# Redesigning a Minibinder Against a Bacterial Thioesterase, Edit by Edit

The target is TesC, a long-chain acyl-CoA thioesterase from bacteria, and the binder is a 73-residue minibinder.

Target sequence: MKKQVYTYPITIKEVYLDLYGHVNNATYLTLFEEARWDLSNQNGYGVEKIKETGQGPVILEVTMRFLKELRLRDKINIETSVVSYEKKIGKLLQKMVRESEICCTAEFTIGLFDLKERKLIPPTPEWLKVIGYSVET

Starting binder sequence: SSDRETRPYRRDGRRFVQIRMRPAALESEFEKLMKEALSLVSGHRVYNREVRLRVHYDEDDDLITVFMEVSRN

Computed backbone of the complex, before any changes:
Amino acid sequence: MKKQVYTYPITIKEVYLDLYGHVNNATYLTLFEEARWDLSNQNGYGVEKIKETGQGPVILEVTMRFLKELRLRDKINIETSVVSYEKKIGKLLQKMVRESEICCTAEFTIGLFDLKERKLIPPTPEWLKVIGYSVET
Amino acid sequence: SSDRETRPYRRDGRRFVQIRMRPAALESEFEKLMKEALSLVSGHRVYNREVRLRVHYDEDDDLITVFMEVSRN
Repeated sequence: MKKQVYTYPITIKEVYLDLYGHVNNATYLTLFEEARWDLSNQNGYGVEKIKETGQGPVILEVTMRFLKELRLRDKINIETSVVSYEKKIGKLLQKMVRESEICCTAEFTIGLFDLKERKLIPPTPEWLKVIGYSVET
Repeated sequence: SSDRETRPYRRDGRRFVQIRMRPAALESEFEKLMKEALSLVSGHRVYNREVRLRVHYDEDDDLITVFMEVSRN
């Protein structure tokens, strides 16, 4: 089985910081979201595709661990990988890595949502391909 | 807004936030509300802690509820 890890580089900028030089809590989630959008856009599942299909991803749960502070001008990679996908529920892992140091982790419970029916649906083959999910070794 | 209810509270050294609201667009509200819950707690209070966020959507009432818990050390 080949692990598929998507990497999104970011440099920590002034707009991310509070007055004390710390990255705001909500900004961590925003940066993780940016990385996920970059992946989806690169794989052809951006906003226009969601409008066309009427189907889009939703985040149902997240467990975050804030391990090391991020500071101005830190160069980090946001790593994104799919851990599993069973029936209607997927598990996705994101990490903020500064060199080899893990600064923040986020474990997401995700699903594919039918926007008209307002309910979770099983993942489509197209969605699984976009997020790089492989169930075989 | 007046169509939103936010309840921060503490129990046994843990911090909790609950936000309930009627959504305008489901797909964009889930993570947005999670960010709002995160913004209600200072950075010092999440460092070296596990923060859990989950969302529940009640189809009958058309309400989203977001829960956040910040663990003890």

Every structure here is a model, and every verdict of better or worse is likewise computed, not drawn from a measured affinity.

## A25N, G43H and E59K

All three edits fell in binder loops. The binder's Ala25 had no steady contact with the target, Gly43 only grazed the target's Asn25, and Glu59 sat loosely by the target's Arg118 and Lys119.

A25N, G43H and E59K together: a better binder, by prediction. All three were carried forward.

The new His43 packed against the target's His22 and hydrogen-bonded to its Asn25. The Lys59 side chain hydrogen-bonded to the backbone of the target's Glu117, while Asn25 of the binder still touched nothing steadily. The gain probably came from the new polar contacts in the two loops, though the edits were never separated.

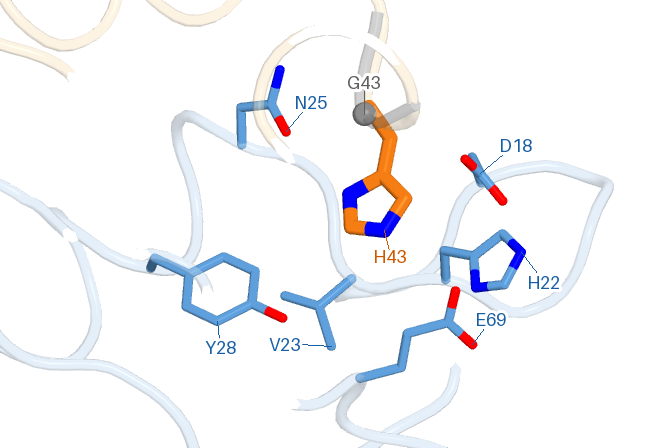
Close-up of G43H, with the old side chain in gray, the new one in orange and target residues including His22, Asn25 and Tyr28 in blue. The close-ups each come from a single predicted structure, whose polar contacts are dashed; some don't hold up in repeat predictions, and the text doesn't count them.

## Y47M and L53F

Both residues lie on the binder's third strand. Tyr47 rested on the target's Lys68 and Glu69, and its side chain hydrogen-bonded to the backbone of Leu67. Leu53 paired with the target's Val62 through the backbone.

When Y47M and L53F were introduced into the best design so far, predicted binding was left essentially unchanged, and neither was kept.

Met47 gave up the hydrogen bond but reached the target's Phe66. Phe53 kept the backbone pairing and packed on Val62 and Met64. Some helix contacts loosened, including the binder's Phe30 against the target's Leu60, so gains and losses may simply have offset each other.

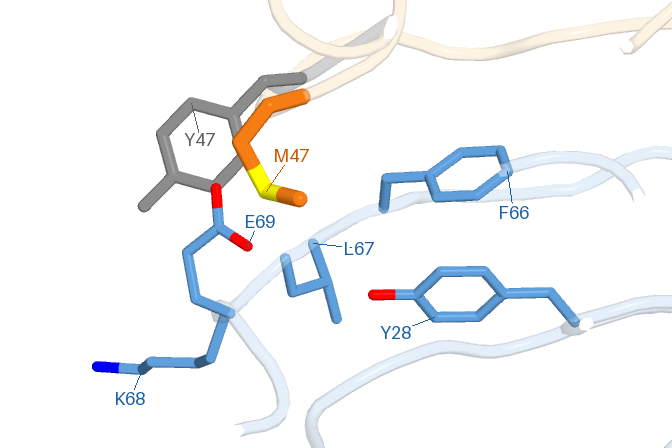
Close-up of Y47M beside the target's Phe66, Leu67, Lys68 and Glu69.

## V46F and K59L

The binder's Val46, in a loop, packed on the target's Phe66. Lys59, in another loop, held the backbone of the target's Glu117 through its side chain.

In terms of predicted binding, this pair was a large step backward from the best design so far, and it was dropped.

Phe46 still packed on the target's Phe66 and added Asn25, so contact alone does not condemn it. Leu59 touched nothing steadily. A likely contributor is that leucine, being nonpolar, cannot replace lysine's hydrogen bond, but the two edits were not tested apart.

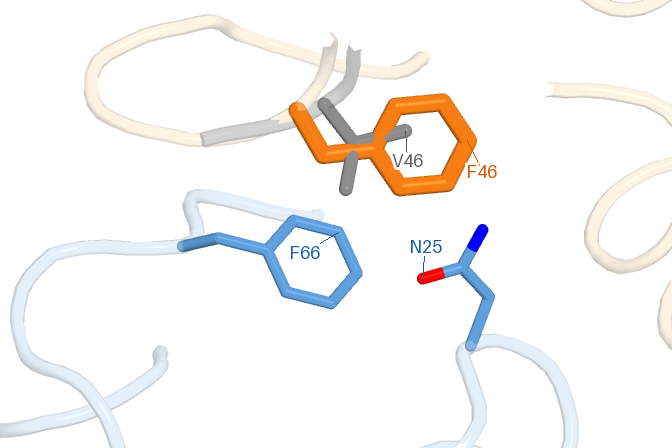
Close-up of V46F beside the target's Asn25 and Phe66.

## H43K and V51Q

His43, gained earlier, packed on the target's His22 and hydrogen-bonded to Asn25. The binder's Val51, on the third strand, paired with the target's Met64 through the backbone and packed its side chain on Phe66.

The effect of H43K and V51Q on predicted binding was strongly negative, so the best design so far stood.

Lys43 only brushed the target's Asp18. Gln51 kept the backbone pairing but lost Phe66, as did the neighboring Val46. The binder's Arg45 found new contacts with the target's Val23, Asn25 and Tyr28, evidently not enough to compensate. Polar glutamine is probably a poor partner for an aromatic ring that valine had covered.

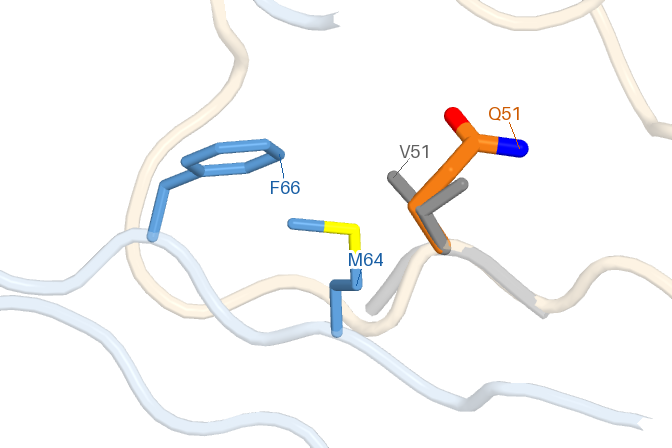
Close-up of V51Q beside the target's Met64 and Phe66.

## F30I and Y47M

Phe30, on the binder's first helix, packed on the target's Val58 and Leu60. Tyr47 made the contacts already described, with Leu67, Lys68 and Glu69.

F30I with Y47M: no real change in predicted binding. The pair was not carried forward.

Ile30 shifted its packing to the target's Ile59, and Met47 covered Phe66 along with Leu67, Lys68 and Glu69. Both replacements kept a nonpolar side chain against the target, which may be why the change was tolerated even as several contacts from the helix were lost.

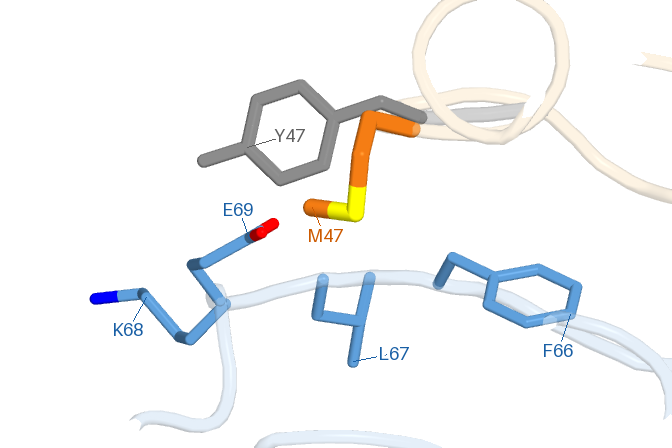
Close-up of Y47M with the target's Phe66, Leu67, Lys68 and Glu69 drawn.

## E31A and L38M

Both residues sit on the binder's first helix. Glu31 formed a salt bridge with the target's Arg36 and packed on Leu29, Glu33 and Ile59, despite the like charge of Glu33. Leu38 packed on the target's Asn25, Ala26, Leu29 and Met64, and its backbone hydrogen-bonded to Asn25.

When E31A and L38M were introduced into the best design so far, predicted binding weakened, and both were discarded.

Ala31 lost all steady contact with the target. Met38 kept the backbone hydrogen bond and traded Leu29 for Phe66. The missing salt bridge is the plainest loss, though Met38 may have contributed.

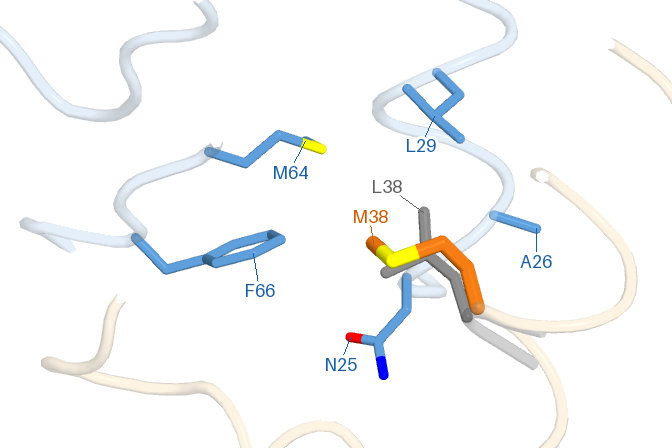
Close-up of L38M beside the target's Asn25, Ala26, Leu29, Met64 and Phe66.

## K35H, V51G and D62Q

Lys35, on the first helix, made a salt bridge with the target's Glu33 and packed on Leu29 and Thr30. Val51 covered the target's Phe66 from the third strand. Asp62, on the fourth strand, formed a salt bridge with the target's Arg118.

In terms of predicted binding, the three edits were a large step backward from the best design so far, which remained in place.

The model did not place these residues against the target reliably, so there are no new contacts to interpret. The edits removed two charged partners and a nonpolar side chain at once, any of which could matter.

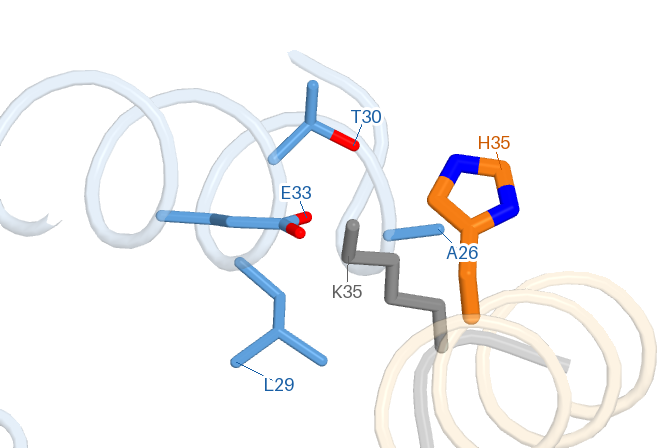
Close-up of K35H beside the target's Ala26, Leu29, Thr30 and Glu33.

## K35L, Y47M and Y57L

Lys35 again started with its salt bridge to the target's Glu33, and Tyr47 with its contacts around Leu67, Lys68 and Glu69. Tyr57, on the binder's third strand, packed on the target's Arg118 and hydrogen-bonded to it.

The effect of these three edits on predicted binding was negative, and none was kept.

Leu35 packed on the target's Ala26 and Leu29 but could not pair with Glu33's charge. Met47 reached Phe66, while Leu57 lost Arg118 altogether. Lys59 also let go of Glu117. The lost polar and charged contacts probably outweighed the added nonpolar ones.

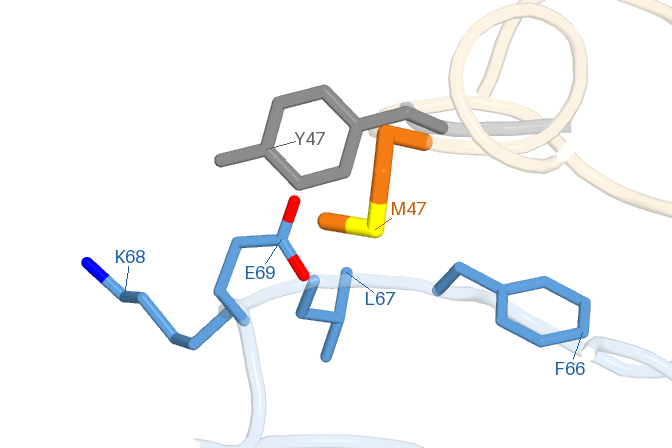
Close-up of Y47M, made alongside K35L and Y57L, with the target's Phe66, Leu67, Lys68 and Glu69.

## E31Y, E50F and R54Y

Glu31 held the target's Arg36 from the first helix. On the third strand, Glu50 paired with the target's Arg65 and packed on Thr63, while Arg54 packed on Glu61.

E31Y, E50F and R54Y together: a worse binder, by prediction, and the edits were dropped.

Tyr31 packed on the target's Leu29, Glu33, Ile59 and Phe108, with a side-chain hydrogen bond to the backbone of Leu29. Phe50 still packed on Arg65, and Tyr54 on Glu61. Contact was plentiful, but charged partners for Arg36 and Arg65 were gone, a likely reason for the decline.

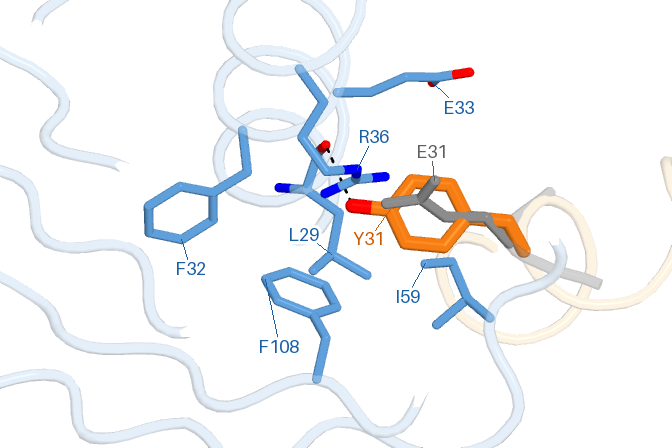
Close-up of E31Y beside target residues including Leu29, Glu33, Arg36 and Phe108.

## E27D, V55L and D62N

The binder's Glu27, on the first helix, packed on the target's Leu115. Val55, on the third strand, paired with Leu60 through the backbone and packed on it. Asp62 held its salt bridge with Arg118.

When these edits were introduced into the best design so far, predicted binding was left essentially unchanged, and that design stayed as it was.

Asp27 and Leu55 kept the contacts of the residues they replaced. Asn62 exchanged the salt bridge for a hydrogen bond to the target's Arg118. With each main contact kept or replaced by a related one, a neutral result is plausible.

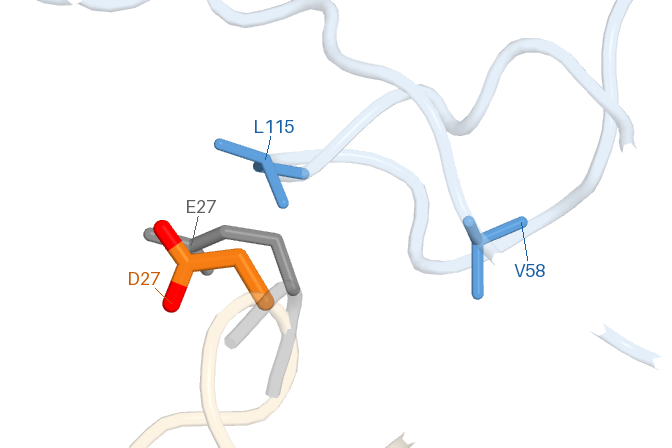
Close-up of E27D beside the target's Val58 and Leu115.

## S39A, V46I and L53V

Ser39, on the first helix, barely met the target's Ala26. Val46 packed on Phe66 from its loop, and Leu53 paired with Val62 along the third strand.

In terms of predicted binding, this trio was a step backward from the best design so far, and it was not adopted.

Ile46 gained the target's Asn25 while keeping Phe66, Val53 kept its pairing and packed on Val62, and Ala39 changed little. The direct contacts do not explain the decline. Elsewhere, the binder's Glu31, Met34 and Leu38 each lost a packing contact, but which edit caused this is unclear.

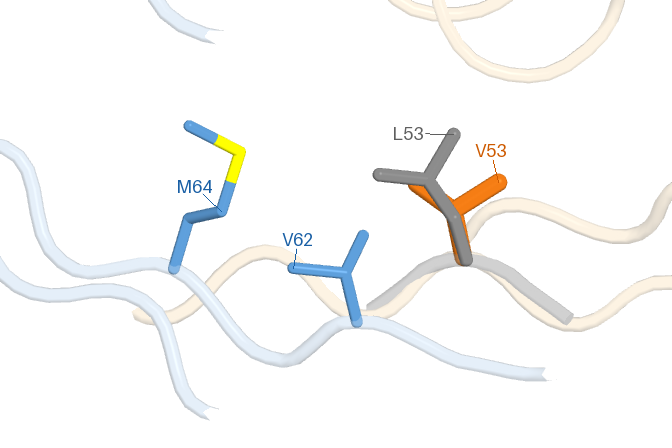
Close-up of L53V beside the target's Val62 and Met64.

## L38I and R49H

Leu38 sat in its nonpolar contacts with the target's Ala26, Leu29 and Met64, with Asn25 alongside. Arg49, on the third strand, lay only loosely near Met64, Arg65 and Phe66.

The effect of L38I and R49H on predicted binding was negative, and both were set aside.

Ile38 kept its backbone hydrogen bond to the target's Asn25 and picked up Phe66, but lost Leu29 and Met64. His49 gained a backbone pairing with Phe66. Leucine and isoleucine are equally nonpolar, so the difference may lie in side-chain shape, although R49H could also have contributed.

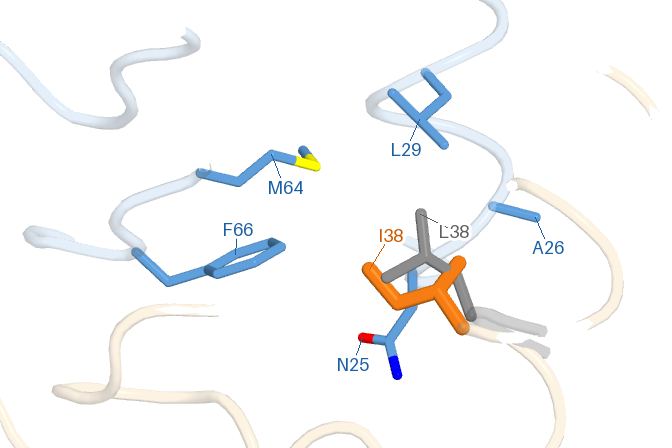
Close-up of L38I beside the target's Asn25, Ala26, Leu29, Met64 and Phe66.

## E31M, V55L and D62E

Glu31 and Asp62 both began in salt bridges, with the target's Arg36 and Arg118 respectively. Val55 packed on Leu60.

E31M, V55L and D62E together: a worse binder, by prediction. The best design so far was unchanged.

Met31 still packed on the target's Leu29 and Ile59 but carried no charge for Arg36. Leu55 behaved like valine. Glu62 kept the negative charge yet lost steady contact with Arg118, so its extra length may not have suited that spot. Loss of the two salt bridges is the likeliest reason.

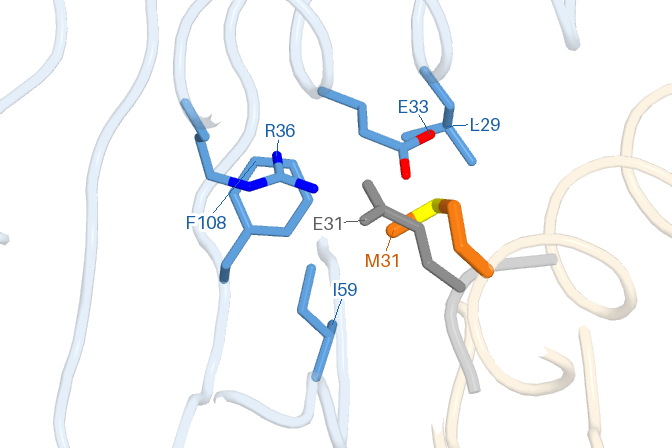
Close-up of E31M beside the target's Leu29, Glu33, Arg36, Ile59 and Phe108.

## E31W and L38Y

The first helix again supplied both positions: Glu31, in its salt bridge with the target's Arg36, and Leu38, packed around Ala26 and Leu29 with its backbone bonded to Asn25.

When E31W and L38Y were introduced into the best design so far, predicted binding weakened greatly, and neither edit was carried forward.

Trp31 packed on the target's Phe108 and hydrogen-bonded to Glu33, but the Arg36 salt bridge was gone. Tyr38 packed broadly yet lost the backbone hydrogen bond to Asn25, and His43 lost both His22 and Asn25. Two bulky aromatic residues may have been too large for this stretch of helix.

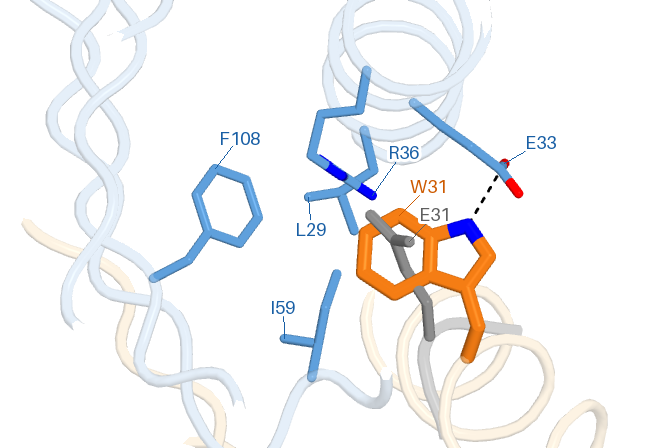
Close-up of E31W beside the target's Leu29, Glu33, Arg36, Ile59 and Phe108.

## M34I, V46K and Y57W

Met34, on the first helix, packed on the target's Ile59, Glu61 and Val62. Val46 covered Phe66, and Tyr57 packed on and hydrogen-bonded to Arg118.

In terms of predicted binding, these edits were a large step backward from the best design so far, and they were rejected.

Ile34 kept only the target's Ile59. Lys46 hydrogen-bonded to Asn25 and still packed on Phe66, while Trp57 hardly met Arg118. His43 also lost its bond to Asn25. The reduced contact at positions 34 and 57 probably hurt, but the share due to each edit is unknown.

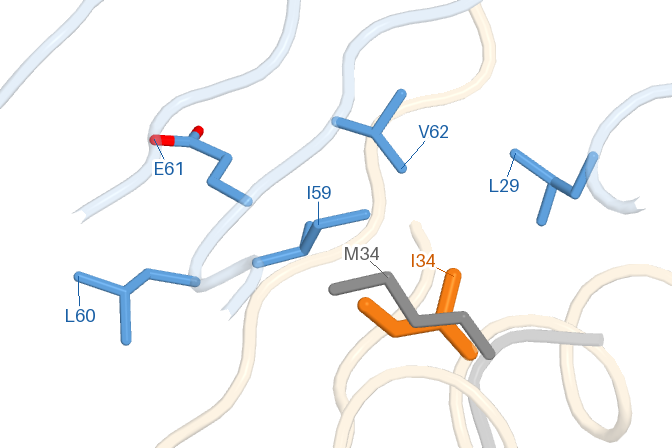
Close-up of M34I beside the target's Leu29, Ile59, Leu60, Glu61 and Val62.

## V46H and K59N

Val46 packed on the target's Phe66, and the Lys59 side chain bonded to the backbone of Glu117.

The effect of V46H and K59N on predicted binding was strongly negative, so both were abandoned.

His46 made no steady contact, and Asn59 only grazed the target's Glu117 and Arg118. His43 also came away from His22. Asparagine is shorter than lysine, which may explain the lost hydrogen bond, while the more polar histidine seems a weaker match for Phe66 than valine.

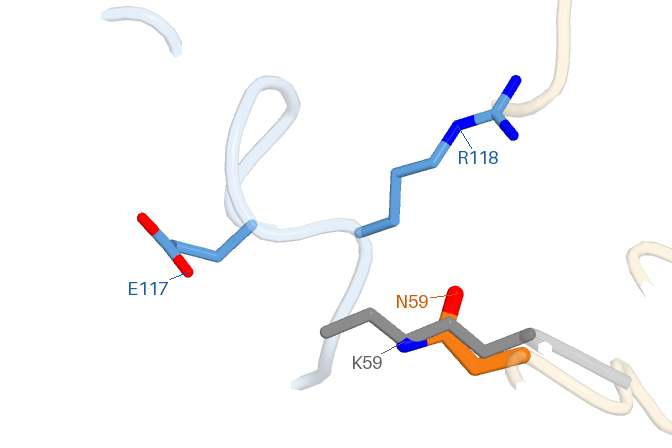
Close-up of K59N beside the target's Glu117 and Arg118.

## S39K and E50D

Ser39 barely met the target's Ala26 from the first helix. Glu50, on the third strand, packed on Thr63 and Arg65 and formed a salt bridge with Arg65.

S39K with E50D: a worse binder, by prediction, and not carried forward.

Lys39 now packed on the target's Ala26. Asp50 kept both Thr63 and the salt bridge but no longer packed along Arg65. Aspartate has the same charge as glutamate on a shorter side chain, so reduced packing is a possible reason, though S39K cannot be cleared.

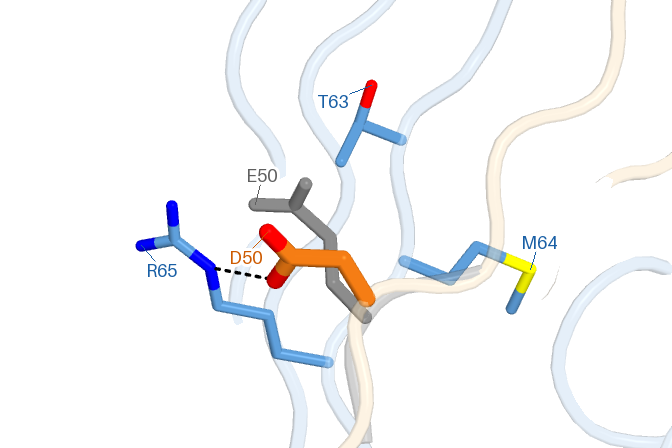
Close-up of E50D beside the target's Thr63, Met64 and Arg65.

## Y47M and V55A

Tyr47 packed on the target's Lys68 and Glu69, with its side chain bonded to the backbone of Leu67. Val55 paired with Leu60 through the backbone and packed on it.

When Y47M and V55A were introduced into the best design so far, predicted binding improved, and both edits were carried forward.

Met47 packed on the target's Phe66, Lys68 and Glu69, and the binder's Arg49 gained a backbone pairing with Phe66. Ala55 kept its backbone pairing but lost its packing on Leu60. Met47 had shown no clear benefit in other combinations, so Ala55 or the pairing itself may matter, but the contacts do not say why.

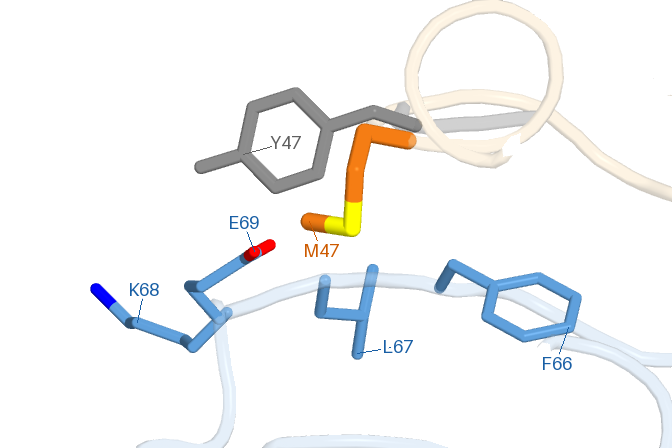
Close-up of Y47M, made alongside V55A, with the target's Phe66, Leu67, Lys68 and Glu69.

## R49A, L53F and D61S

In the updated design, Arg49 paired with the target's Phe66 through the backbone, and Leu53 paired with and packed on Val62. Asp61, in a loop, had no steady contact.

In terms of predicted binding, the trio was a step backward from the best design so far, and it was not kept.

Ala49 and Phe53 both kept their backbone pairings, and Phe53 added the target's Met64. Ser61 still touched nothing. Along the first helix, however, Leu26 lost Arg118, Phe30 lost Val58 and Met34 lost Ile59. That loosening may account for the decline, but no single edit can be blamed.

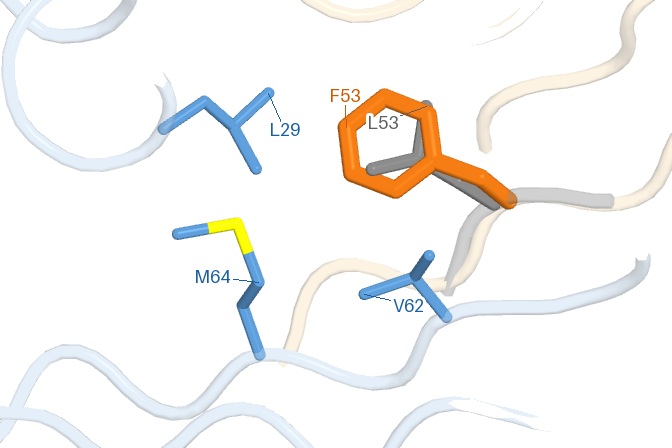
Close-up of L53F beside the target's Leu29, Val62 and Met64.

## The overall best design

The overall best was the design that took up Y47M and V55A on top of A25N, G43H and E59K. It was predicted to be far better than the starting binder.

Overall best binder sequence: SSDRETRPYRRDGRRFVQIRMRPANLESEFEKLMKEALSLVSHHRVMNREVRLRAHYDKDDDLITVFMEVSRN

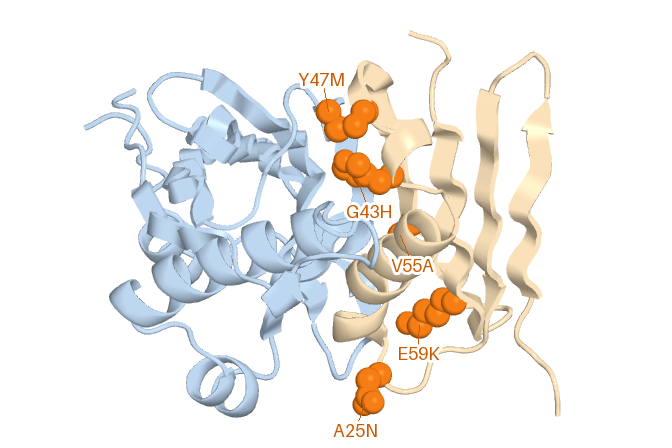
The whole final complex, with the target in pale blue, the binder in pale orange and the side chains that differ from the start as orange spheres.

## What this target wants from a binder

The predictions favor a binder whose first helix mixes nonpolar and charged side chains. Leu38 suits the patch around the target's Ala26 and Leu29; methionine, isoleucine and tyrosine all appeared in weaker designs. Glu31 is best left to pair with Arg36, since no uncharged replacement held up, even with more packing. Lys35 likewise suits Glu33. Phe30 has more freedom, as isoleucine was tolerated.

On the third strand, backbone pairing with the target's own strand runs through the interface. Val51 should stay nonpolar against Phe66, and Glu50 should keep its charge and length for Arg65. Position 47 accepts tyrosine or methionine, and position 55 looks best with a small alanine, at least beside Met47.

In the loops, His43 suits His22 and Asn25, Lys59 suits the backbone of Glu117, and Val46 is best left alone. Near Arg118, Tyr57 and Asp62 are favored, with asparagine a possible stand-in for the latter.

What to avoid is trading a charged partner for bulk, or putting a polar side chain over Phe66. More contact did not reliably mean a better prediction. Most edits were tested in company, so these are leanings, not isolated effects.